Nanobody variants against DsrE

The surface covered by this nanobody lies near the C-terminus of the bacterial sulfur reduction protein DsrE. It takes in a loop, a short strand and parts of the flanking helices, with glutamates set among hydrophobic residues. All structures and outcomes here are computed rather than measured.

Target sequence: MEYPEFLLTLTAHERDSNNVTIAFTMGMKGAQKGYKTELILLSDGVHLAKKGYAETIDIGAPFKPMAELLPAFLEAGGTLKVCGNCMEHNGVKEEDLVEEAEIVSADYVVDAVMNSKRSLQLN

Starting nanobody: EVQLVESGGGVVQPGGSLRLSCAASGFTFRRWNMYWYRQAAGIERELIAAISTKGTIYYVDSVKGRFTISRDNSENTMYLQMNSLRAEDTGLYYCARARRTDGRLQYDEKYINSWGQGTLVTVSS

A model of the two together, with the target as the first chain:
């Protein structure tokens, strides 16, 4: 299967910690239900893929902190992708990223949106 | 599971030729740039050739004109044709993949996320 069944896109980072938390919560749940689940970080959201960055986000009960959600998403089989042009624009270097992150093109993002079964887009 | 399996290594005399293959599985091969690295005894692994998804090719100066990298996306296989082999070409040859699929080649080994086991090339008289 070349494209995900359940695609999430996320443009927010710390500026909207609620939407970050919701995106990873839904991504984790989708992967746990057995859907091929992928989360693509765009715009400012690329910062979330930096080592140690997401762990600082915790919006409080009843939600889990990102320190738990990110590993749980990956362990459930979720895949994390990051827009390469957005990294360049934001000064995020490949060496800064968690090892699980794949760096993708704008062309791939369009294809993923057009070929996934469903998408959820958080900003 | 990503798998990269090199083959085609062996013993050859100086001036001889070898063709290495890298059989890939567990990922959408055509979307990934592919890399050949070489490691001689006692030195660091070095990037010697790369081929992008768009057909952009890189060679390190020491192999330019003697080695030819190619890929066959229908067979999920990358090749390295090595001609005019020299003693200094002796080493383990690794197939590799970096985590970039945005079309940019990656020149630094620290960004490689998958390695083959290597195939030994020995050039001796």

Numbering runs sequentially along each chain and follows no antibody scheme. Each round makes one change to the parent sequence, the best design so far. The starting nanobody has no reliably predicted placement on the target.

Round 1. Change: Thr101Leu, in the binder's CDR3, where threonine has no assignable contacts. Predicted effect on the binder's hold: looser. Placement stays uncertain with the larger aliphatic side chain, so contacts offer no explanation. Threonine stays.

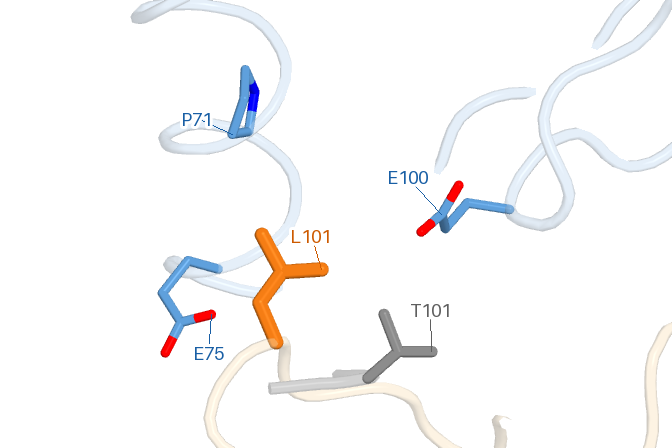
Thr101Leu near target Pro71, Glu75 and Glu100, with the old binder laid onto the new pose, the old side chain gray, the new one orange and target residues blue. Only one of the repeated predictions is pictured each time, with dashes for its possible hydrogen bonds; the text follows the consensus of the predictions, so the two can differ.

Round 2 makes Arg31Leu in CDR1, replacing a charged side chain whose partners are unknown. Once it is made, the binder is expected to grip more loosely than the parent sequence does. There is still no dependable complex to interpret, and the change is dropped.

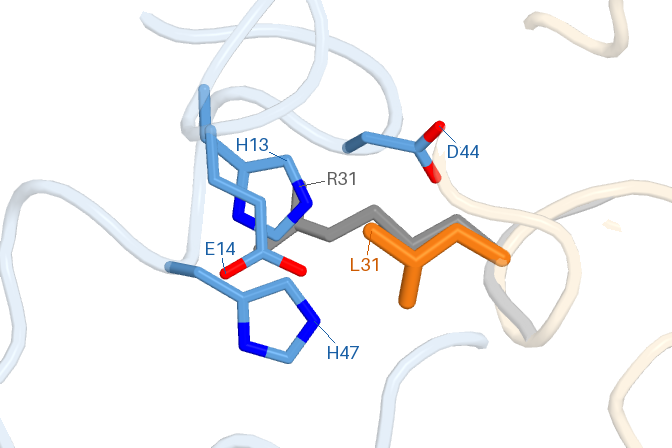
Arg31Leu near target His13, Glu14, Asp44 and His47, with the old binder laid onto the new pose.

Round 3 tries Arg104Lys in CDR3, again without known contacts. The variant is predicted to bind less favorably than the parent sequence. Lysine preserves the positive charge, but the docking is too uncertain to show what it lacks. Arginine stays.

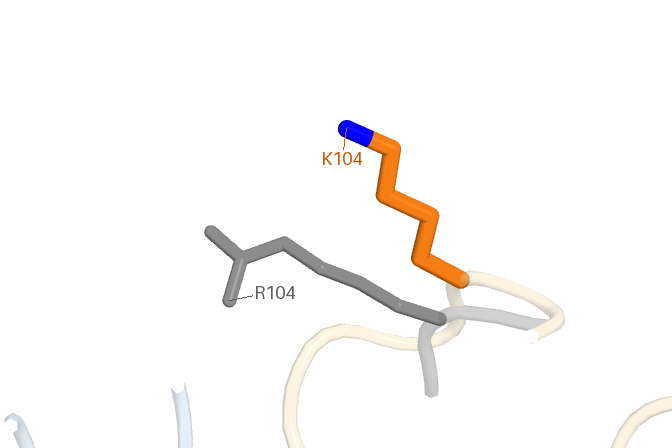
Arg104Lys, with the old binder laid onto the new pose and no target residue close enough to draw.

Round 4 returns to the unplaced CDR3 threonine with Thr101Tyr. With this in place, predicted binding rises. The complex is now well defined, and the tyrosine rests against target Ile103 and Ser105. Its broad ring probably supplies a packing surface that helps seat CDR3 along the strand. This variant becomes the parent sequence.

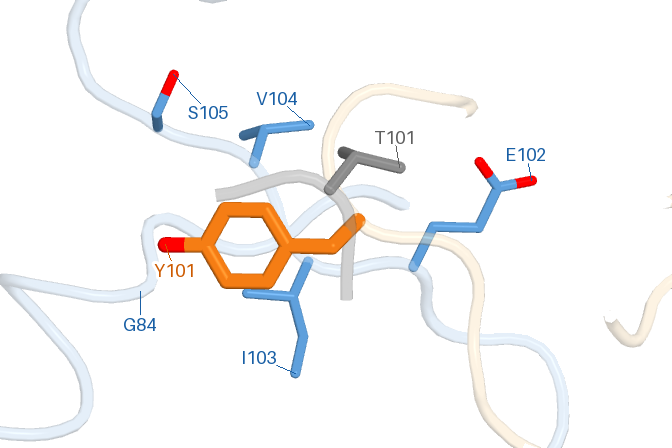
Thr101Tyr with target Gly84, Glu102, Ile103, Val104 and Ser105.

Round 5 makes Arg97Tyr at the base of CDR3, where arginine forms a salt bridge with target Glu99. The modelled binder underperforms the parent sequence by a wide margin, and its placement becomes uncertain. Tyrosine cannot replace the charge pairing with this acidic loop, a likely reason for the loss. Arginine is kept.

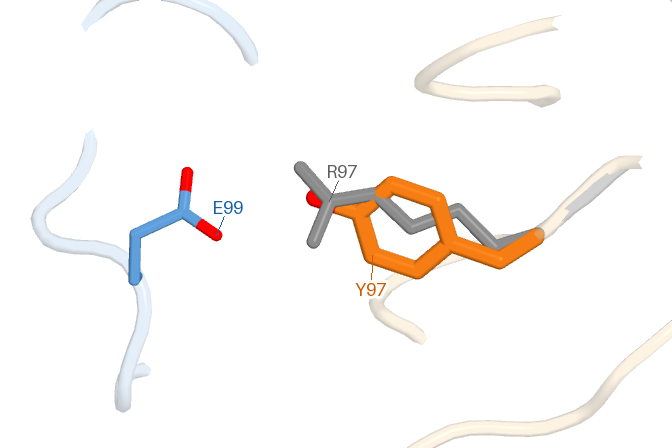
Arg97Tyr with target Glu99, the variant laid onto the earlier design's pose.

Round 6 tests Asn113Tyr, late in CDR3, where asparagine only grazes target Glu94. The substitution greatly reduces predicted affinity and leaves no reliable docking. So light a contact hardly explains the loss, though the ring may fit poorly within the loop. The change is dropped.

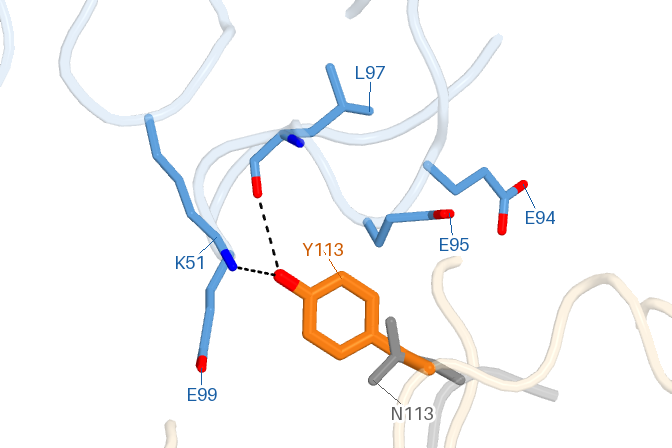
Asn113Tyr with target Lys51, Glu94, Glu95, Leu97 and Glu99.

Round 7. Change: Arg100Gly in CDR3. This arginine lies against target Glu102, forms a salt bridge with it, and makes a backbone-to-backbone hydrogen bond with target Ile103. Predicted effect on the hold: far looser, with no settled placement. Glycine removes the charge and packing and adds flexibility, any of which could matter. Arginine stays.

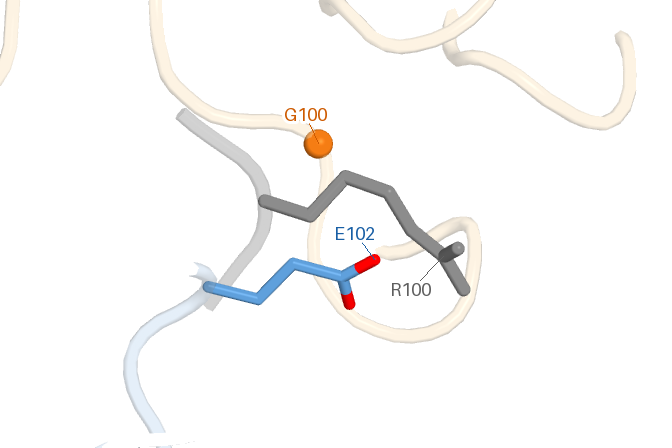
Arg100Gly with target Glu102, the variant laid onto the earlier design's pose.

Round 8 makes Arg100His, replacing the same partner of target Glu102 and Ile103. The binder is now expected to grip far more loosely than the parent sequence does, and cannot be placed reliably. Histidine is shorter and mostly neutral, so together with glycine it suggests that this position needs reach and positive charge. The parent sequence stands.

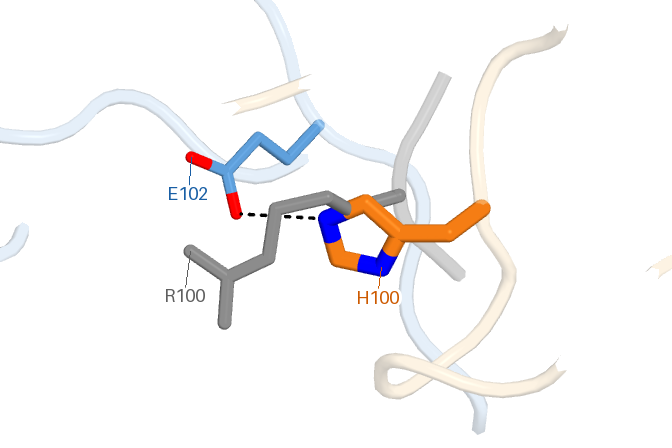
Arg100His with target Glu102.

Round 9 tries Asn113Lys at the CDR3 position that brushes target Glu94. The variant is predicted to bind far less favorably than the parent sequence and loses its defined placement, despite offering a complementary charge. Since tyrosine also fares badly, asparagine's compact shape may support the loop's conformation. It is retained.

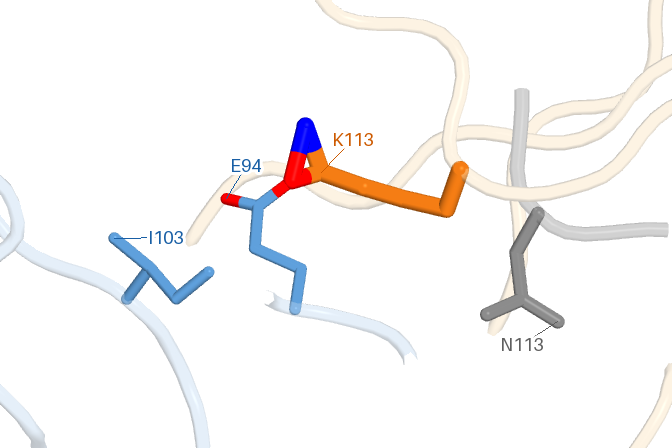
Asn113Lys with target Glu94 and Ile103.

Round 10 makes Tyr101Ile, replacing the CDR3 ring that lies on target Ile103 and Ser105. With it in place, computed binding falls and the docking becomes uncertain. As with leucine, hydrophobicity alone appears to be a poor substitute for the ring. Tyrosine stays.

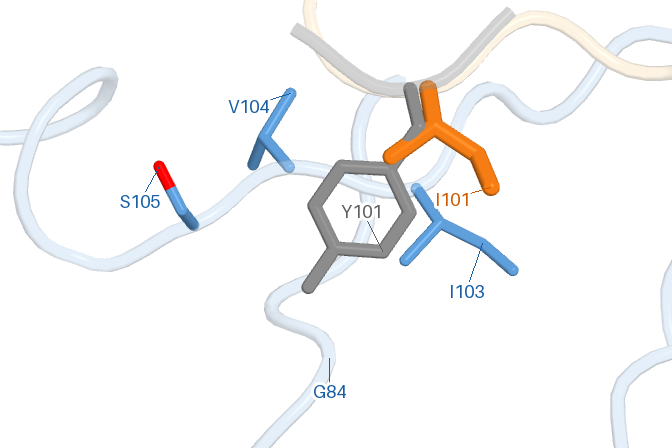
Tyr101Ile with target Gly84, Ile103, Val104 and Ser105.

Round 11 makes Ser52Asp in CDR2, where serine has no lasting target contact. The modelled binder outperforms the parent sequence. Aspartate has no persistent partner on the target either. Elsewhere, binder Thr28 gains a hydrogen bond to target Glu99, while binder Arg99 loses one to the backbone of target Leu97. The benefit may be indirect, and these contacts do not settle its cause. The change is carried forward alongside Thr101Tyr.

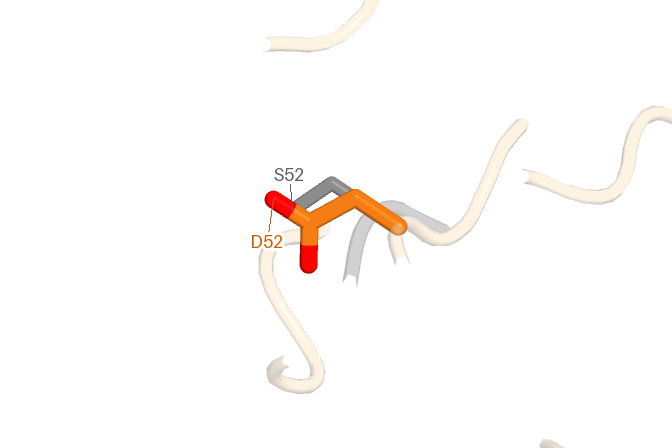
Ser52Asp, with no target residue close enough to draw.

Round 12 tests Asp102Ser in CDR3. The aspartate pairs backbone to backbone with target Ile103 and sits against target Ser105, hydrogen bonding to both its backbone and side chain. The substitution sharply reduces predicted affinity and leaves the placement unresolved. A short, neutral hydroxyl probably cannot reproduce the carboxylate's bonding. Aspartate is kept.

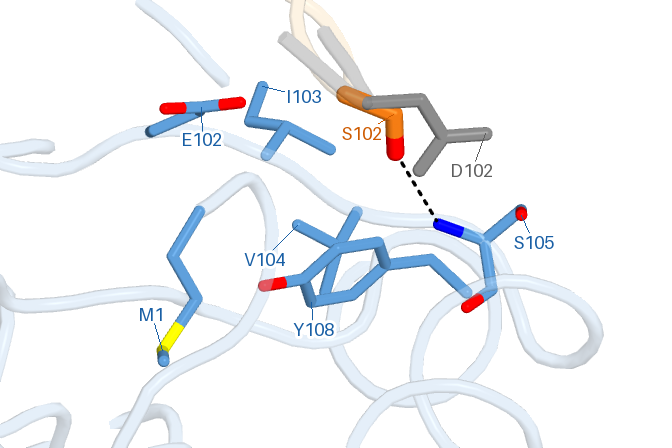
Asp102Ser with target Met1, Glu102, Ile103, Val104, Ser105 and Tyr108.

Round 13. Change: Tyr101Lys, where the binder's ring now rests on target Ile103, Val104 and Ser105. Predicted effect on the hold: looser. Lysine only skims target Ile103. Binder Lys54 and Arg97 gain salt bridges to target Glu2 and Glu99, respectively. Binder Thr28 loses its hydrogen bonds to target Glu99, and binder Trp32 switches from that glutamate's side chain to its backbone. The added charge pairs apparently do not repay the lost packing and hydrogen bonds. Tyrosine stays.

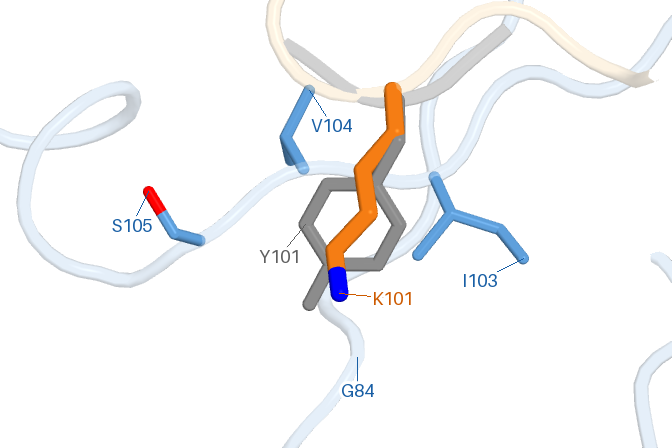
Tyr101Lys with target Gly84, Ile103, Val104 and Ser105.

Round 14 makes Arg104Asn at a CDR3 position without sustained target contact. Once it is made, the binder is expected to grip far more loosely than the parent sequence does, and has no dependable placement. Direct contacts do not explain this. Given the earlier lysine result, arginine may help organize the loop, and it is kept.

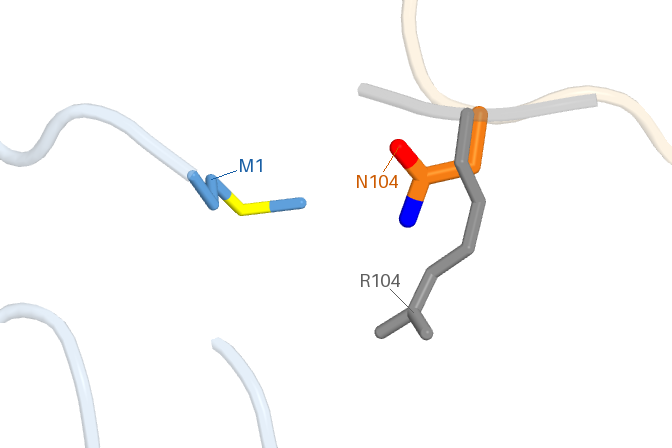
Arg104Asn with target Met1, the variant laid onto the earlier design's pose.

Round 15 applies Arg31Leu to the current parent sequence, whose CDR1 arginine just reaches target Glu100. The variant is predicted to bind far more favorably. Leucine nestles against target Glu99 and Glu100, while binder Trp32 gives up its packing on that Glu99. Leucine probably fits the glutamates' nonpolar stems better than the flexible arginine. The same change lost ground in round 2, so its value seems to depend on a binder that is already seated. It is carried forward.

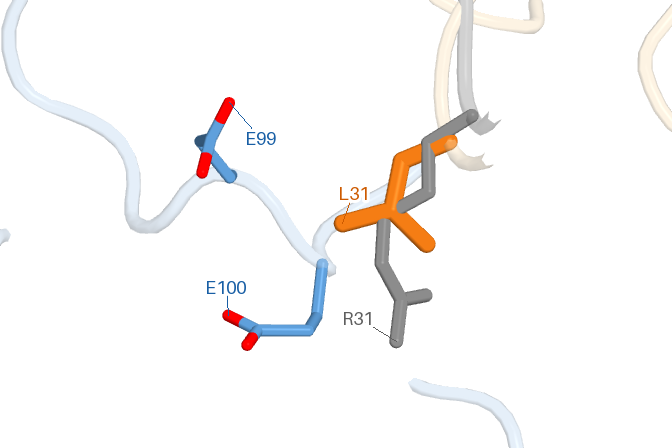
Arg31Leu with target Glu99 and Glu100.

Round 16 makes Asp102Glu, lengthening the CDR3 residue that bonds to target Ile103 and Ser105. With it in place, predicted binding falls steeply. The glutamate keeps those hydrogen bonds, adds one from its backbone to target Glu102, and leans on target Val104 instead of Ser105. Binder Arg99 also gains a bond to the backbone of target Leu97. The contacts do not explain the loss, though the extra methylene may strain the fit. Aspartate stays.

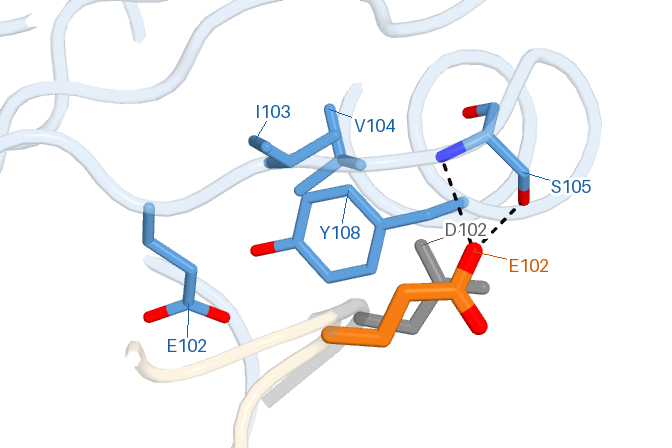
Binder Asp102Glu with target Glu102, Ile103, Val104, Ser105 and Tyr108.

The best of the series is the round 15 variant, Arg31Leu + Ser52Asp + Thr101Tyr. It is predicted to bind far better than the start, with a confidently modelled interface.

Final sequence: EVQLVESGGGVVQPGGSLRLSCAASGFTFRLWNMYWYRQAAGIERELIAAIDTKGTIYYVDSVKGRFTISRDNSENTMYLQMNSLRAEDTGLYYCARARRYDGRLQYDEKYINSWGQGTLVTVSS

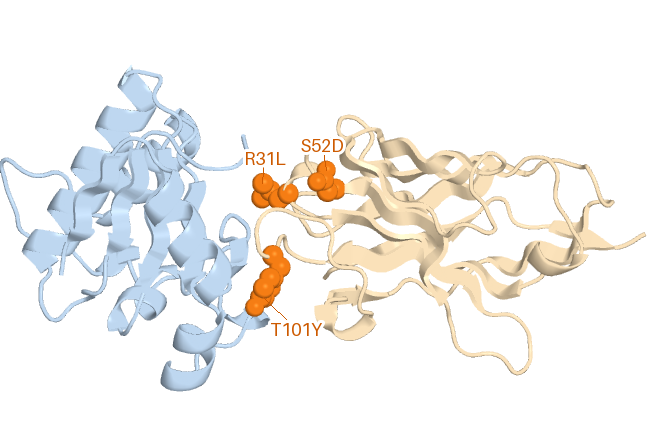
The whole final complex, with the target pale blue, the binder pale orange and side chains that differ from the start as orange spheres.

The predictions favor a binder that lays CDR3 along the target's strand, with binder Arg100 and Asp102 pairing their backbones with target Ile103. Position 100 calls for a long, positive side chain facing target Glu102, position 101 for a tyrosine ring against target Ile103, and position 102 for a short carboxylate at target Ser105. Binder Arg99, never varied, forms a salt bridge with target Glu94, rests against target Leu97 and Ile103, and hydrogen bonds to the target's loop backbone.

In CDR1, the models favor leucine at position 31 against target Glu99 and Glu100 once the binder is seated, while binder Thr28 and Trp32 hydrogen bond to that Glu99. They also prefer binder Asp52, Arg97, Arg104 and Asn113, although none is a steady contact in the final interface. They argue against replacing the ring at 101 with an aliphatic side chain or lysine, shortening or lengthening the aspartate at 102, and assuming that a positive charge helps wherever a target glutamate is near.